# Mutating a minibinder against ADP-ribose pyrophosphatase

The target is ADP-ribose pyrophosphatase from Gammaproteobacteria.

Target sequence: MLKPDNLPVTFGKNDVEIIARETLYRGFFSLDLYRFRHRLFNGQMSHEVRREIFERGHAAVLLPFDPVRDEVVLIEQIRIAAYDTSETPWLLEMVAGMIEEGESVEDVARREAIEEAGLIVKRTKPVLSFLASPGGTSERSSIMVGEVDATTKTQAVFTVWLMKTKIFAFMW

Starting binder: DLSDPFSTKSPKFREYVLIMVKIILDNAYKAGLGKNGIVIIEDDTDSGDYILDVPLATENFAAVAKRVDAILDK

Co-folded model of the target and the binder:
């Protein structure tokens, strides 16, 4: 497989015309309707396209890692949205939280590590980010790895799992 | 320093990139993104050298790991 440095895309923001953005529902988060046109590969602009986008902000994510024990720390959390599409809606997840105004990714990762797993993070390193569902949400999740002492974990609201890194070699 | 597990040159860095990718893809699948979904994963290290598009229909771990290894071997 070729090593990608950049996505092979043809168009940029200048190939999009935002006609309107209308809030359809405003609760704690919002559901917005984007009305727009975009460049087609034949050079013409599209007819108006409508997309409903869930606007809930962005997330910070932490993989807590104990280099002495060679273990990662994960949490088990109920996600009702997985009820109909998984054998169980209880998912094994990394530590995560929504980024609030004025917070960095690291700030959130550190506070959520304490709140969700009782872990003090010694140092962090940014690793990757991802868009899990860009067809329906603008949310971006930014993931750090963080050094912890896994023996200090606390199970409170969530079940906390210690897993040797080698176990992931065959979990697919 | 290859002995520092937080160095991007260490074998451990490669391991937790793979762990993160596995967790992302597993949970996306369980949340119902289905075989037509695509997860876009971007390098957020100082180097910024890779972007990985993962169609969920190709969730063979060996294949995904090989793609990740090829990207990281730059």
């Amino acid at each position: 497989m070729l090593k990608p440095d950049n996505l092979p895309v043809t168009f940029g923001k200048n190939d999009v015309e935002i006609i309107a953005r209308e809030t359809l529902y405003r609760g704690f988060f919002s559901l917005d309707l984007y009305r727009f046109r975009h460049r087609l590969f034949n050079g013409q602009m599209s007819h108006e396209v409508r997309r409903e986008i869930f606007e809930r902000g962005h997330a910070a994510v932490l993989l807590p890692f104990d280099p002495v024990r060679d273990e990662v720390v994960l949490i088990e959390q109920i996600r009702i949205a997985a009820y109909d599409t998984s054998e169980t809606p209880w998912l094994l997840e990394m530590v995560a939280g929504m980024i609030e105004e004025g917070e960095s990714v690291e700030d959130v990762a550190r506070r959520e590590a304490i709140e969700e797993a009782g872990l003090i993070v010694k140092r962090t390193k940014p690793v990757l980010s991802f868009l899990a569902s860009p067809g329906g949400t603008s949310e971006r999740s930014s993931i750090m790895v963080g050094e912890v002492d896994a023996t200090t974990k606390t199970q409170a609201v969530f079940t906390v799992w210690l897993m040797k890194t080698k176990i992931f070699a065959f979990m697919w | 320093d290859l002995s520092d597990p937080f160095s991007t040159k260490s074998p451990k860095f490669r391991e937790y990139v793979l762990i993160m990718v596995k967790i992302i893809l597993d949970n996306a699948y369980k949340a119902g993104l289905g075989k037509n979904g695509i997860v876009i994963i971007e390098d957020d290290t100082d180097s910024g050298d890779y972007i990985l598009d993962v169609p969920l229909a190709t969730e063979n771990f060996a294949a995904v790991a090989k793609r990740v290894d090829a990207i990281l071997d730059k």

Every structure and binding outcome described here is a computational prediction, not a measurement.

## Lys22Leu and Ile51Tyr

Binder Lys22 rests against target Met171 and Trp172, while Ile51 grazes target Pro4. The mutant shows no appreciable predicted change, so the starting design remains the baseline. Leu22 meets target Phe168 and Trp172, and Tyr51 reaches target Leu7, apparently trading one set of contacts for a comparable one.

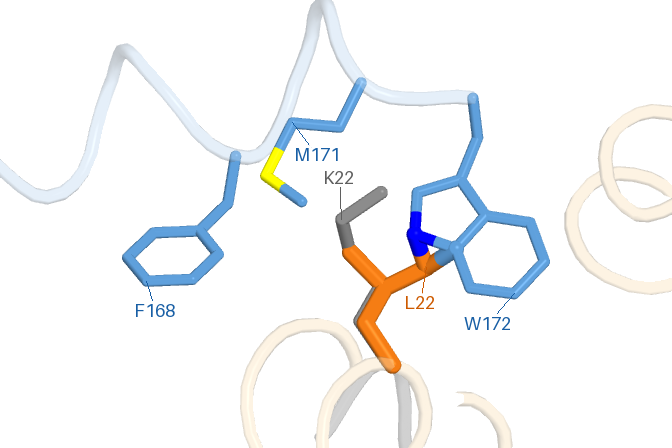
Lys22Leu beside target Phe168, Met171 and Trp172, with the old side chain gray, the new one orange and target residues blue. In every panel, a dashed line is a polar contact in that particular model; the text follows the consensus of the predictions, so the two can differ.

## Tyr29Arg and Asp44Tyr

Binder Tyr29 brushes target Thr85. Asp44, on the first strand, lies against target Leu128 and makes a backbone hydrogen bond with target Val127. The result is a predicted gain, and both mutations enter the baseline.

Tyr44 keeps the backbone bond and spreads over target Val105, Pro126, Leu128 and Ser142, while Arg29 stays peripheral. An aromatic ring probably suits this largely nonpolar patch better than a carboxylate, though neither mutation is tested alone.

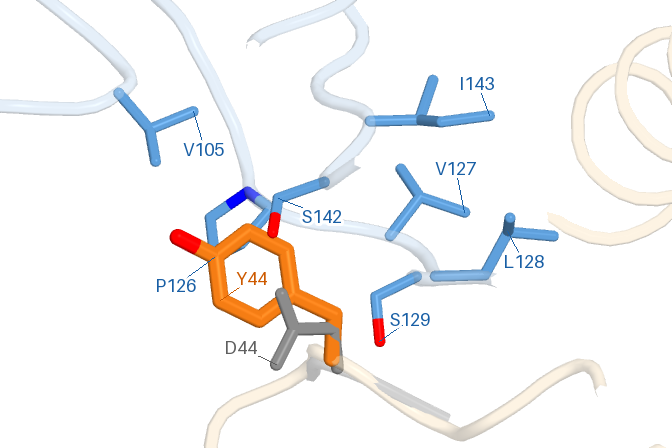
Asp44Tyr with target Val105, Pro126, Val127, Leu128 and Ser142.

## Leu18Gly and Ala31Pro

In the binder's first helix, Leu18 contacts target Trp172, and Ala31 skims target Ala82 and Thr85. A predicted loss follows, and the baseline stands. Gly18 nearly loses the tryptophan, while Pro31 meets target Ala81 and Ala82. Both glycine and proline tend to destabilize helices, which may outweigh the added contact.

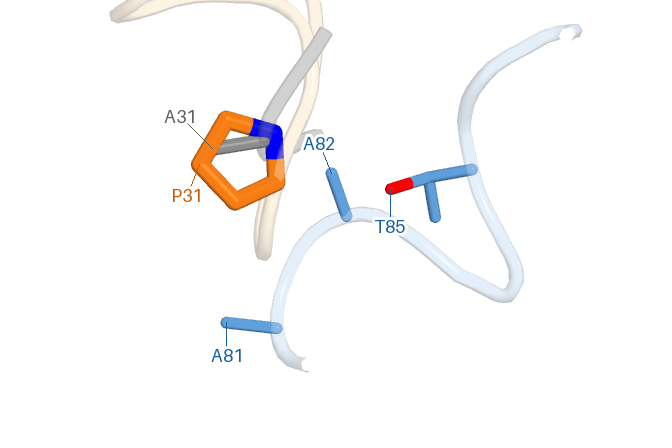
Ala31Pro near target Ala81, Ala82 and Thr85.

## Ile41Thr and Phe61Tyr

Binder Ile41 sits on target Leu128, and Phe61, in the second helix, on target Trp172. This pair brings a large predicted loss and is dropped. Tyr61 retains its partner, but Thr41 has no stable contact, and binder Ile40 loses its backbone bond to target Leu131. The smaller, polar threonine may loosen the strand pairing.

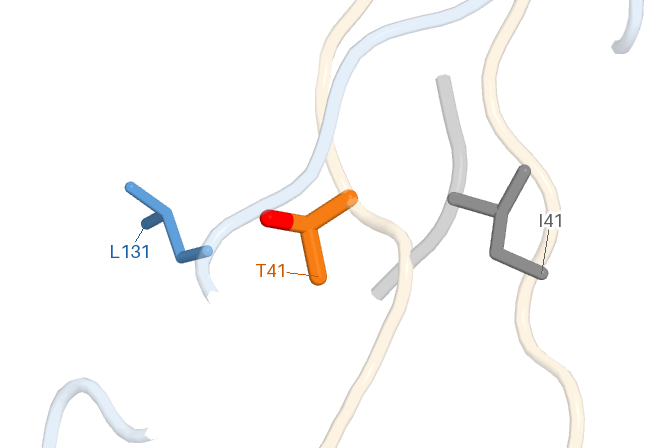
Ile41Thr near target Leu131, with the old binder overlaid on the new pose.

## Asp4Tyr and Arg29Lys

Binder Asp4 forms a salt bridge with target Arg123, and Arg29 only grazes target Thr85. The baseline stays, as the mutant gives a predicted loss. Tyr4 keeps a backbone bond to Arg123 and reaches target Phe65 and Pro67, which binder Phe6 gives up. Lys29 remains marginal. The charge pair may be worth more than this exchange of packing.

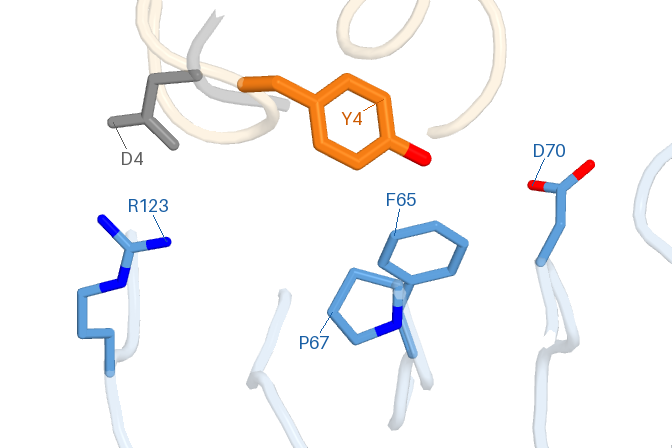
Asp4Tyr with target Phe65, Pro67, Asp70 and Arg123.

## Thr45Val and Arg67Met

Binder Thr45, in a loop, touches target Val127, and Arg67, in the second helix, brushes target Leu2. The predicted loss is large, and neither mutation is kept. Both new residues lack lasting target contact, and the binder shifts its pose. The original polar groups may help hold the binder's shape.

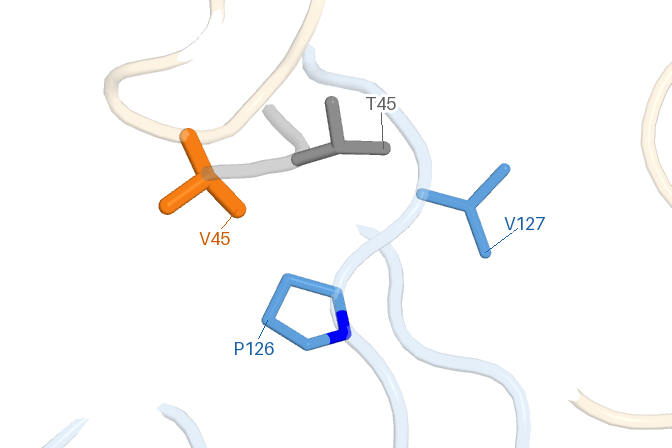
Thr45Val beside target Pro126 and Val127.

## Met20Ile and Lys30Thr

Binder Met20 nestles among target Leu63, Met94, Val127, Leu128, Ile143 and Val145. Lys30 lies along target Ser86 and Leu91, its backbone bonded to target Thr85. Changing both yields a predicted loss, leaving the baseline in place. Thr30 preserves those contacts, but Ile20 misses Val145. Long, flexible methionine probably fills this pocket better.

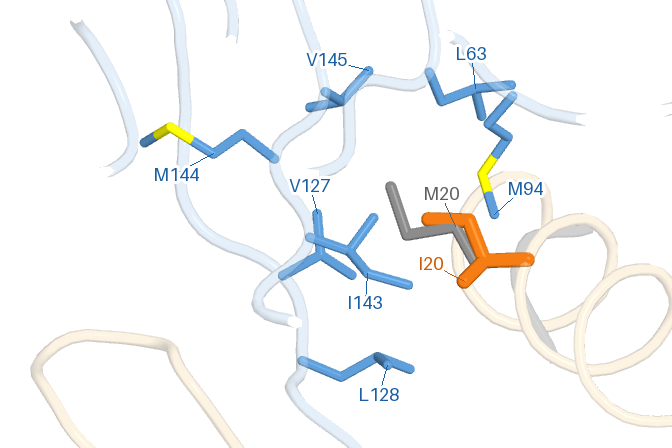
Met20Ile among target Leu63, Met94, Val127, Leu128, Ile143 and Val145.

## Met20Glu and Lys22Met

Binder Met20 occupies that hydrophobic pocket, while Lys22 now only skims target Phe168 and Met171. The mutant is set aside with a large predicted loss. Met22 engages both residues and target Trp172, but Glu20 loses target Leu128 and Val145. Burying a charge among nonpolar side chains is the likely cost.

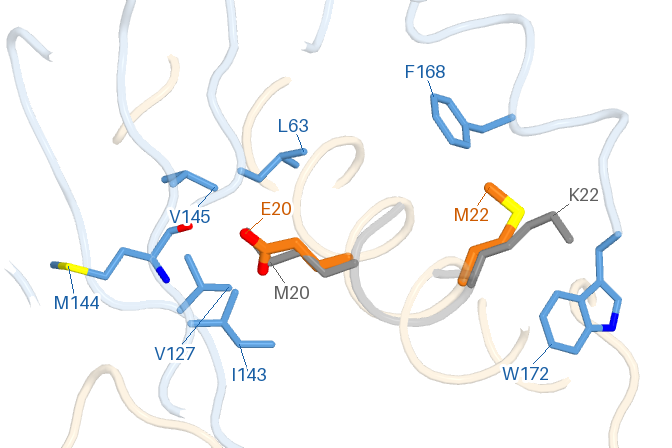
Met20Glu and Lys22Met with target Leu63, Val127, Ile143, Val145, Phe168 and Trp172.

## Ile19Lys and Phe61Ile

Binder Ile19 contacts target Leu63, Thr165 and Phe168, and Phe61 leans on target Trp172. A large predicted loss keeps both mutations out of the baseline. Lys19 leaves its predecessor's partners for target Ile167, and Ile61 makes no persistent contact. Lost hydrophobic packing at either position could be responsible.

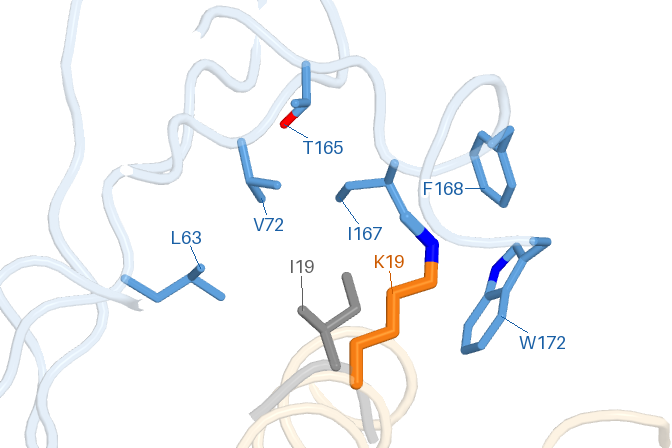
Ile19Lys near target Leu63, Thr165, Ile167 and Phe168.

## Glu15Lys and Val39Glu

Binder Glu15 hydrogen-bonds to target Thr165 but sits near the like charge of target Asp70. Val39 rests on target Phe130 and Ala132. Together the mutations produce a large predicted loss and are discarded.

Lys15 forms a salt bridge with Asp70, yet Glu39 barely reaches target Phe130 and Leu131, and the pose moves. A carboxylate on this nonpolar surface may mask any benefit from the new charge pair.

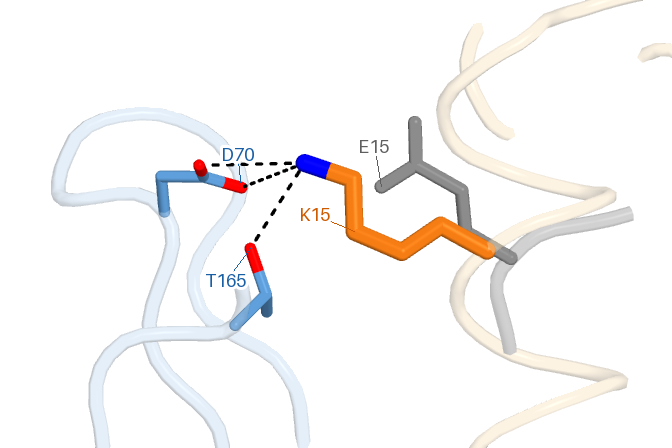
Glu15Lys with target Asp70 and Thr165.

## Lys22Ile and Asp53Glu

Binder Lys22 lightly touches target Phe168 and Met171, whereas Asp53 has no regular target partner. The outcome is a predicted loss, so the baseline holds. Ile22 settles against target Phe168 and Trp172, and Glu53 stays out of contact. These contacts do not explain the loss.

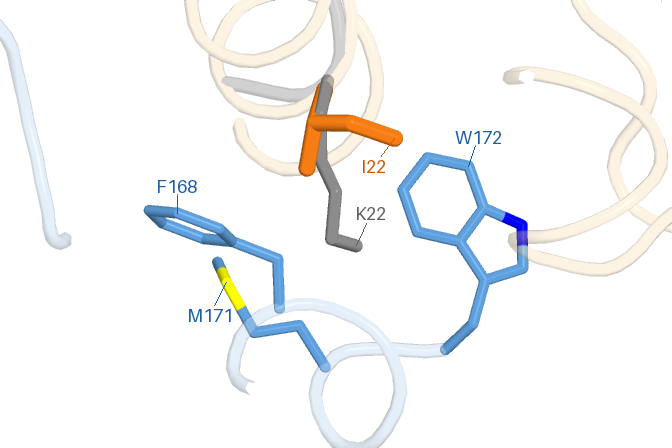
Lys22Ile beside target Phe168, Met171 and Trp172.

## Met20His and Ile51Lys

Binder Met20 fills the pocket around target Leu63 and Ile143, while Ile51 now makes no stable target contact. This mutant shows a large predicted loss and is not retained. His20 loses target Val127, Leu128 and Val145, and Lys51 finds no partner. As with glutamate, a polar side chain seems poorly suited to position 20.

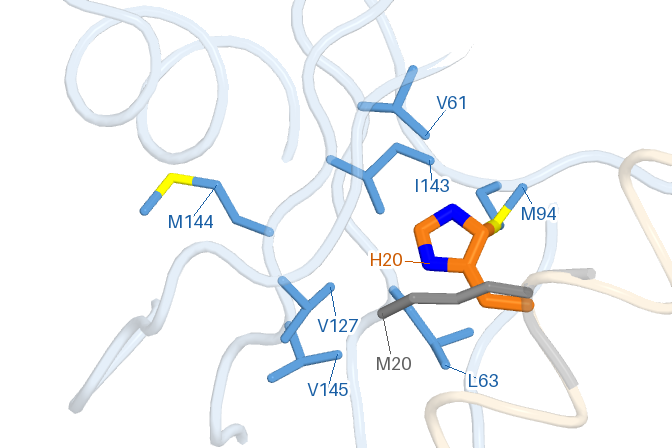
Met20His among target Leu63, Met94, Val127, Ile143 and Val145.

## Arg14Lys and Phe61Val

Binder Arg14 has no consistent target contact, and Phe61 touches target Trp172. With a predicted loss, the pair is left behind. Lys14 is likewise unengaged, and Val61 still reaches the tryptophan, so the contacts offer little explanation. Every replacement of Phe61 accompanies a loss, although always alongside another mutation.

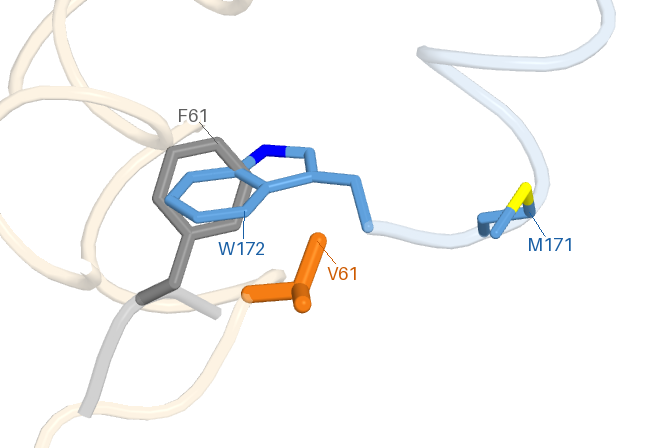
Phe61Val near target Met171 and Trp172.

## Leu18Phe and Ile23Tyr

Binder Leu18 meets target Trp172, and Ile23 lies against target Leu74 and Met94. The mutations bring a predicted loss, and the baseline is unchanged. Phe18 keeps the tryptophan, while Tyr23 exchanges Met94 for target Leu92. Aromatic rings may fit these sites less closely than the aliphatic originals.

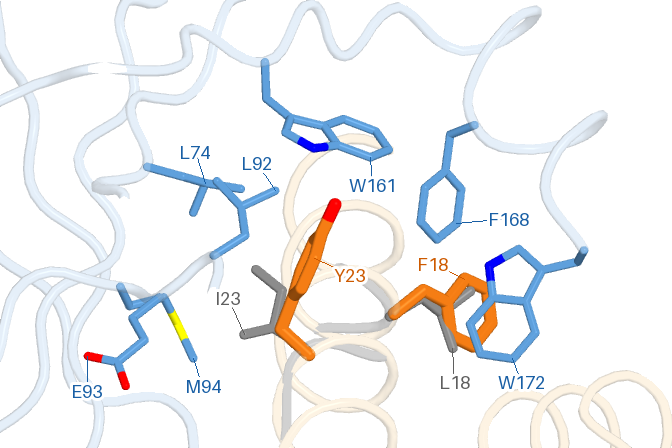
Ile23Tyr and Leu18Phe with target Leu74, Leu92, Met94 and Trp172.

## Arg29Gln and Arg67Ser

Binder Arg29 and Arg67 make only glancing contact with target Thr85 and Leu2, respectively. Replacing them causes a large predicted loss, so both arginines stay. Gln29 remains marginal, Ser67 loses touch, and binder Ile71 also leaves Leu2. Such small changes hardly explain the result, though Arg67 may matter indirectly, since both mutants lacking it show large losses.

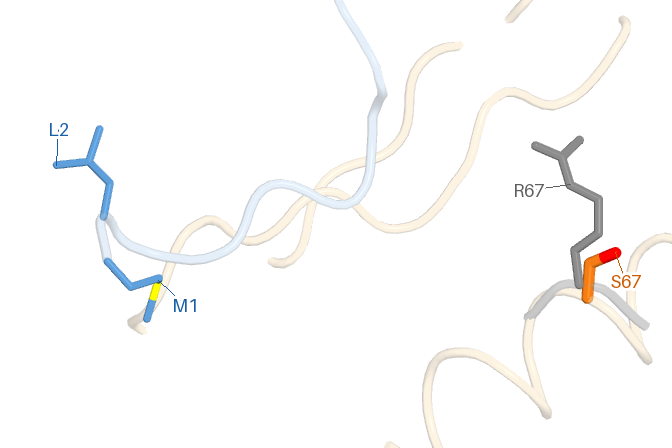
Arg67Ser near target Met1 and Leu2.

## Leu18Ile and Asp49Ser

Binder Leu18 contacts target Trp172, and Asp49, on the second strand, skims target Pro4. A predicted loss rules this pair out. Ile18 leaves the tryptophan and merely brushes target Phe168, while Ser49 has no lasting contact. Leucine may offer a better mix of shape and helix preference than glycine, phenylalanine or isoleucine.

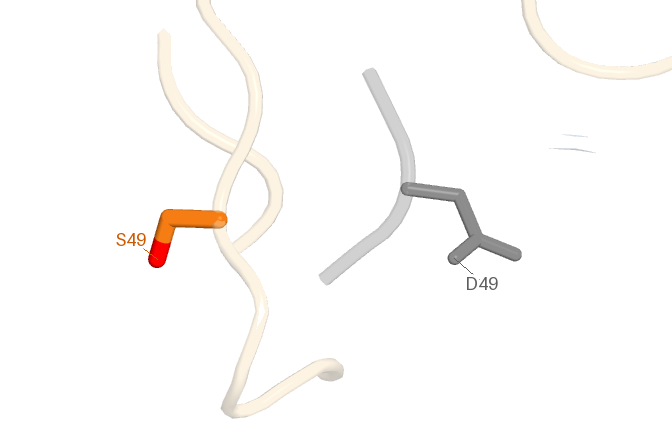
Asp49Ser, with the old binder overlaid on the new pose and no target residue close enough to draw.

## Ile24Trp and Leu33Ala

Binder Ile24 sits against target Phe130 and Ile143, and loop residue Leu33 grazes target Ala132 and Ser133. Here the predicted loss is large, and the baseline stands. Trp24 adds target Ala132 and Ser141, while Ala33 loses contact. The indole may crowd the site, or the binder's fold may need Leu33.

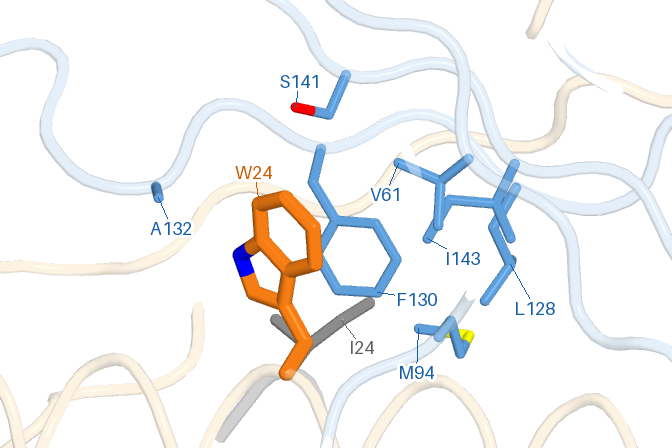
Ile24Trp with target Phe130, Ala132, Ser141 and Ile143.

## Asp43Leu and Tyr50Phe

Binder Asp43 barely reaches target Val127, and Tyr50 brushes target Leu2, Val127 and Leu128. The mutant gives a predicted gain and becomes the baseline.

Leu43 packs against Leu128, while Phe50 has no stable target contact. Neighboring binder Tyr44 adds packing on Val127 but leaves target Val105 and Ser142. Removing charge beside this hydrophobic strand plausibly helps, although the mutations' effects cannot be separated.

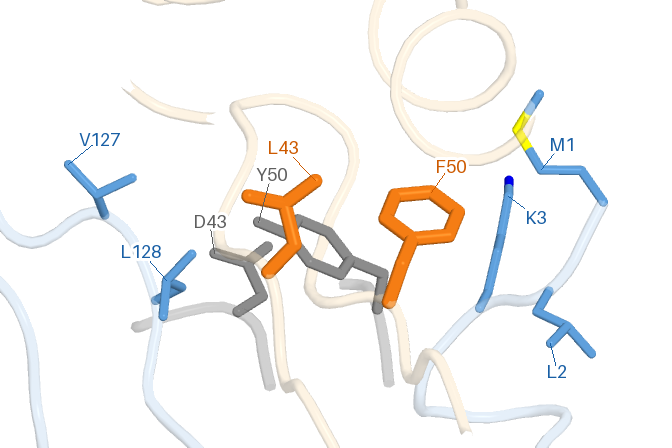
Tyr50Phe and Asp43Leu with target Leu2, Val127 and Leu128.

## The resulting design

The best design carries Tyr29Arg, Asp43Leu, Asp44Tyr and Tyr50Phe. It shows a large predicted gain over the start, with a confidently modelled interface.

Final binder: DLSDPFSTKSPKFREYVLIMVKIILDNARKAGLGKNGIVIIELYTDSGDFILDVPLATENFAAVAKRVDAILDK

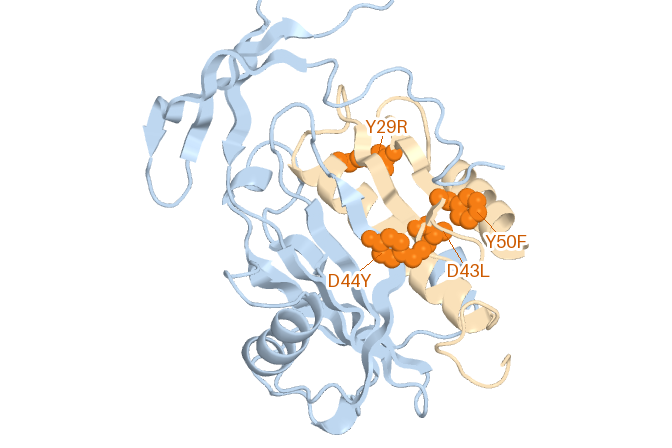
The final complex, with the target pale blue, the binder pale orange and side chains that differ from the start as orange spheres.

## What the target wants

The predictions favor a hydrophobic helix face beside a paired strand. On the binder's helix, they prefer flexible, nonpolar Met20 in the pocket around target Leu63, Met94, Ile143 and Val145, flanked by aliphatic residues at 18, 19, 23 and 24. Aromatic binder residues Phe6, Phe13 and Tyr16 extend the packing across target Lys125, Val127 and Val145.

Binder residues 40, 42 and 44 make backbone bonds to target Leu131, Ser129 and Val127. Nonpolar side chains at 39, 41 and 43, with tyrosine at 44, appear to suit the surface around target Leu128 and Phe130. Salt bridges link binder Asp4, Lys12 and Glu42 to target Arg123, Asp70 and Arg140, respectively.

The predictions disfavor polar or charged residues at binder positions 19, 20, 39 and 41, bulky rings at 23 and 24, helix breakers, and replacing Phe61 or Arg67. Because all mutations come in pairs, each single-position preference remains an inference.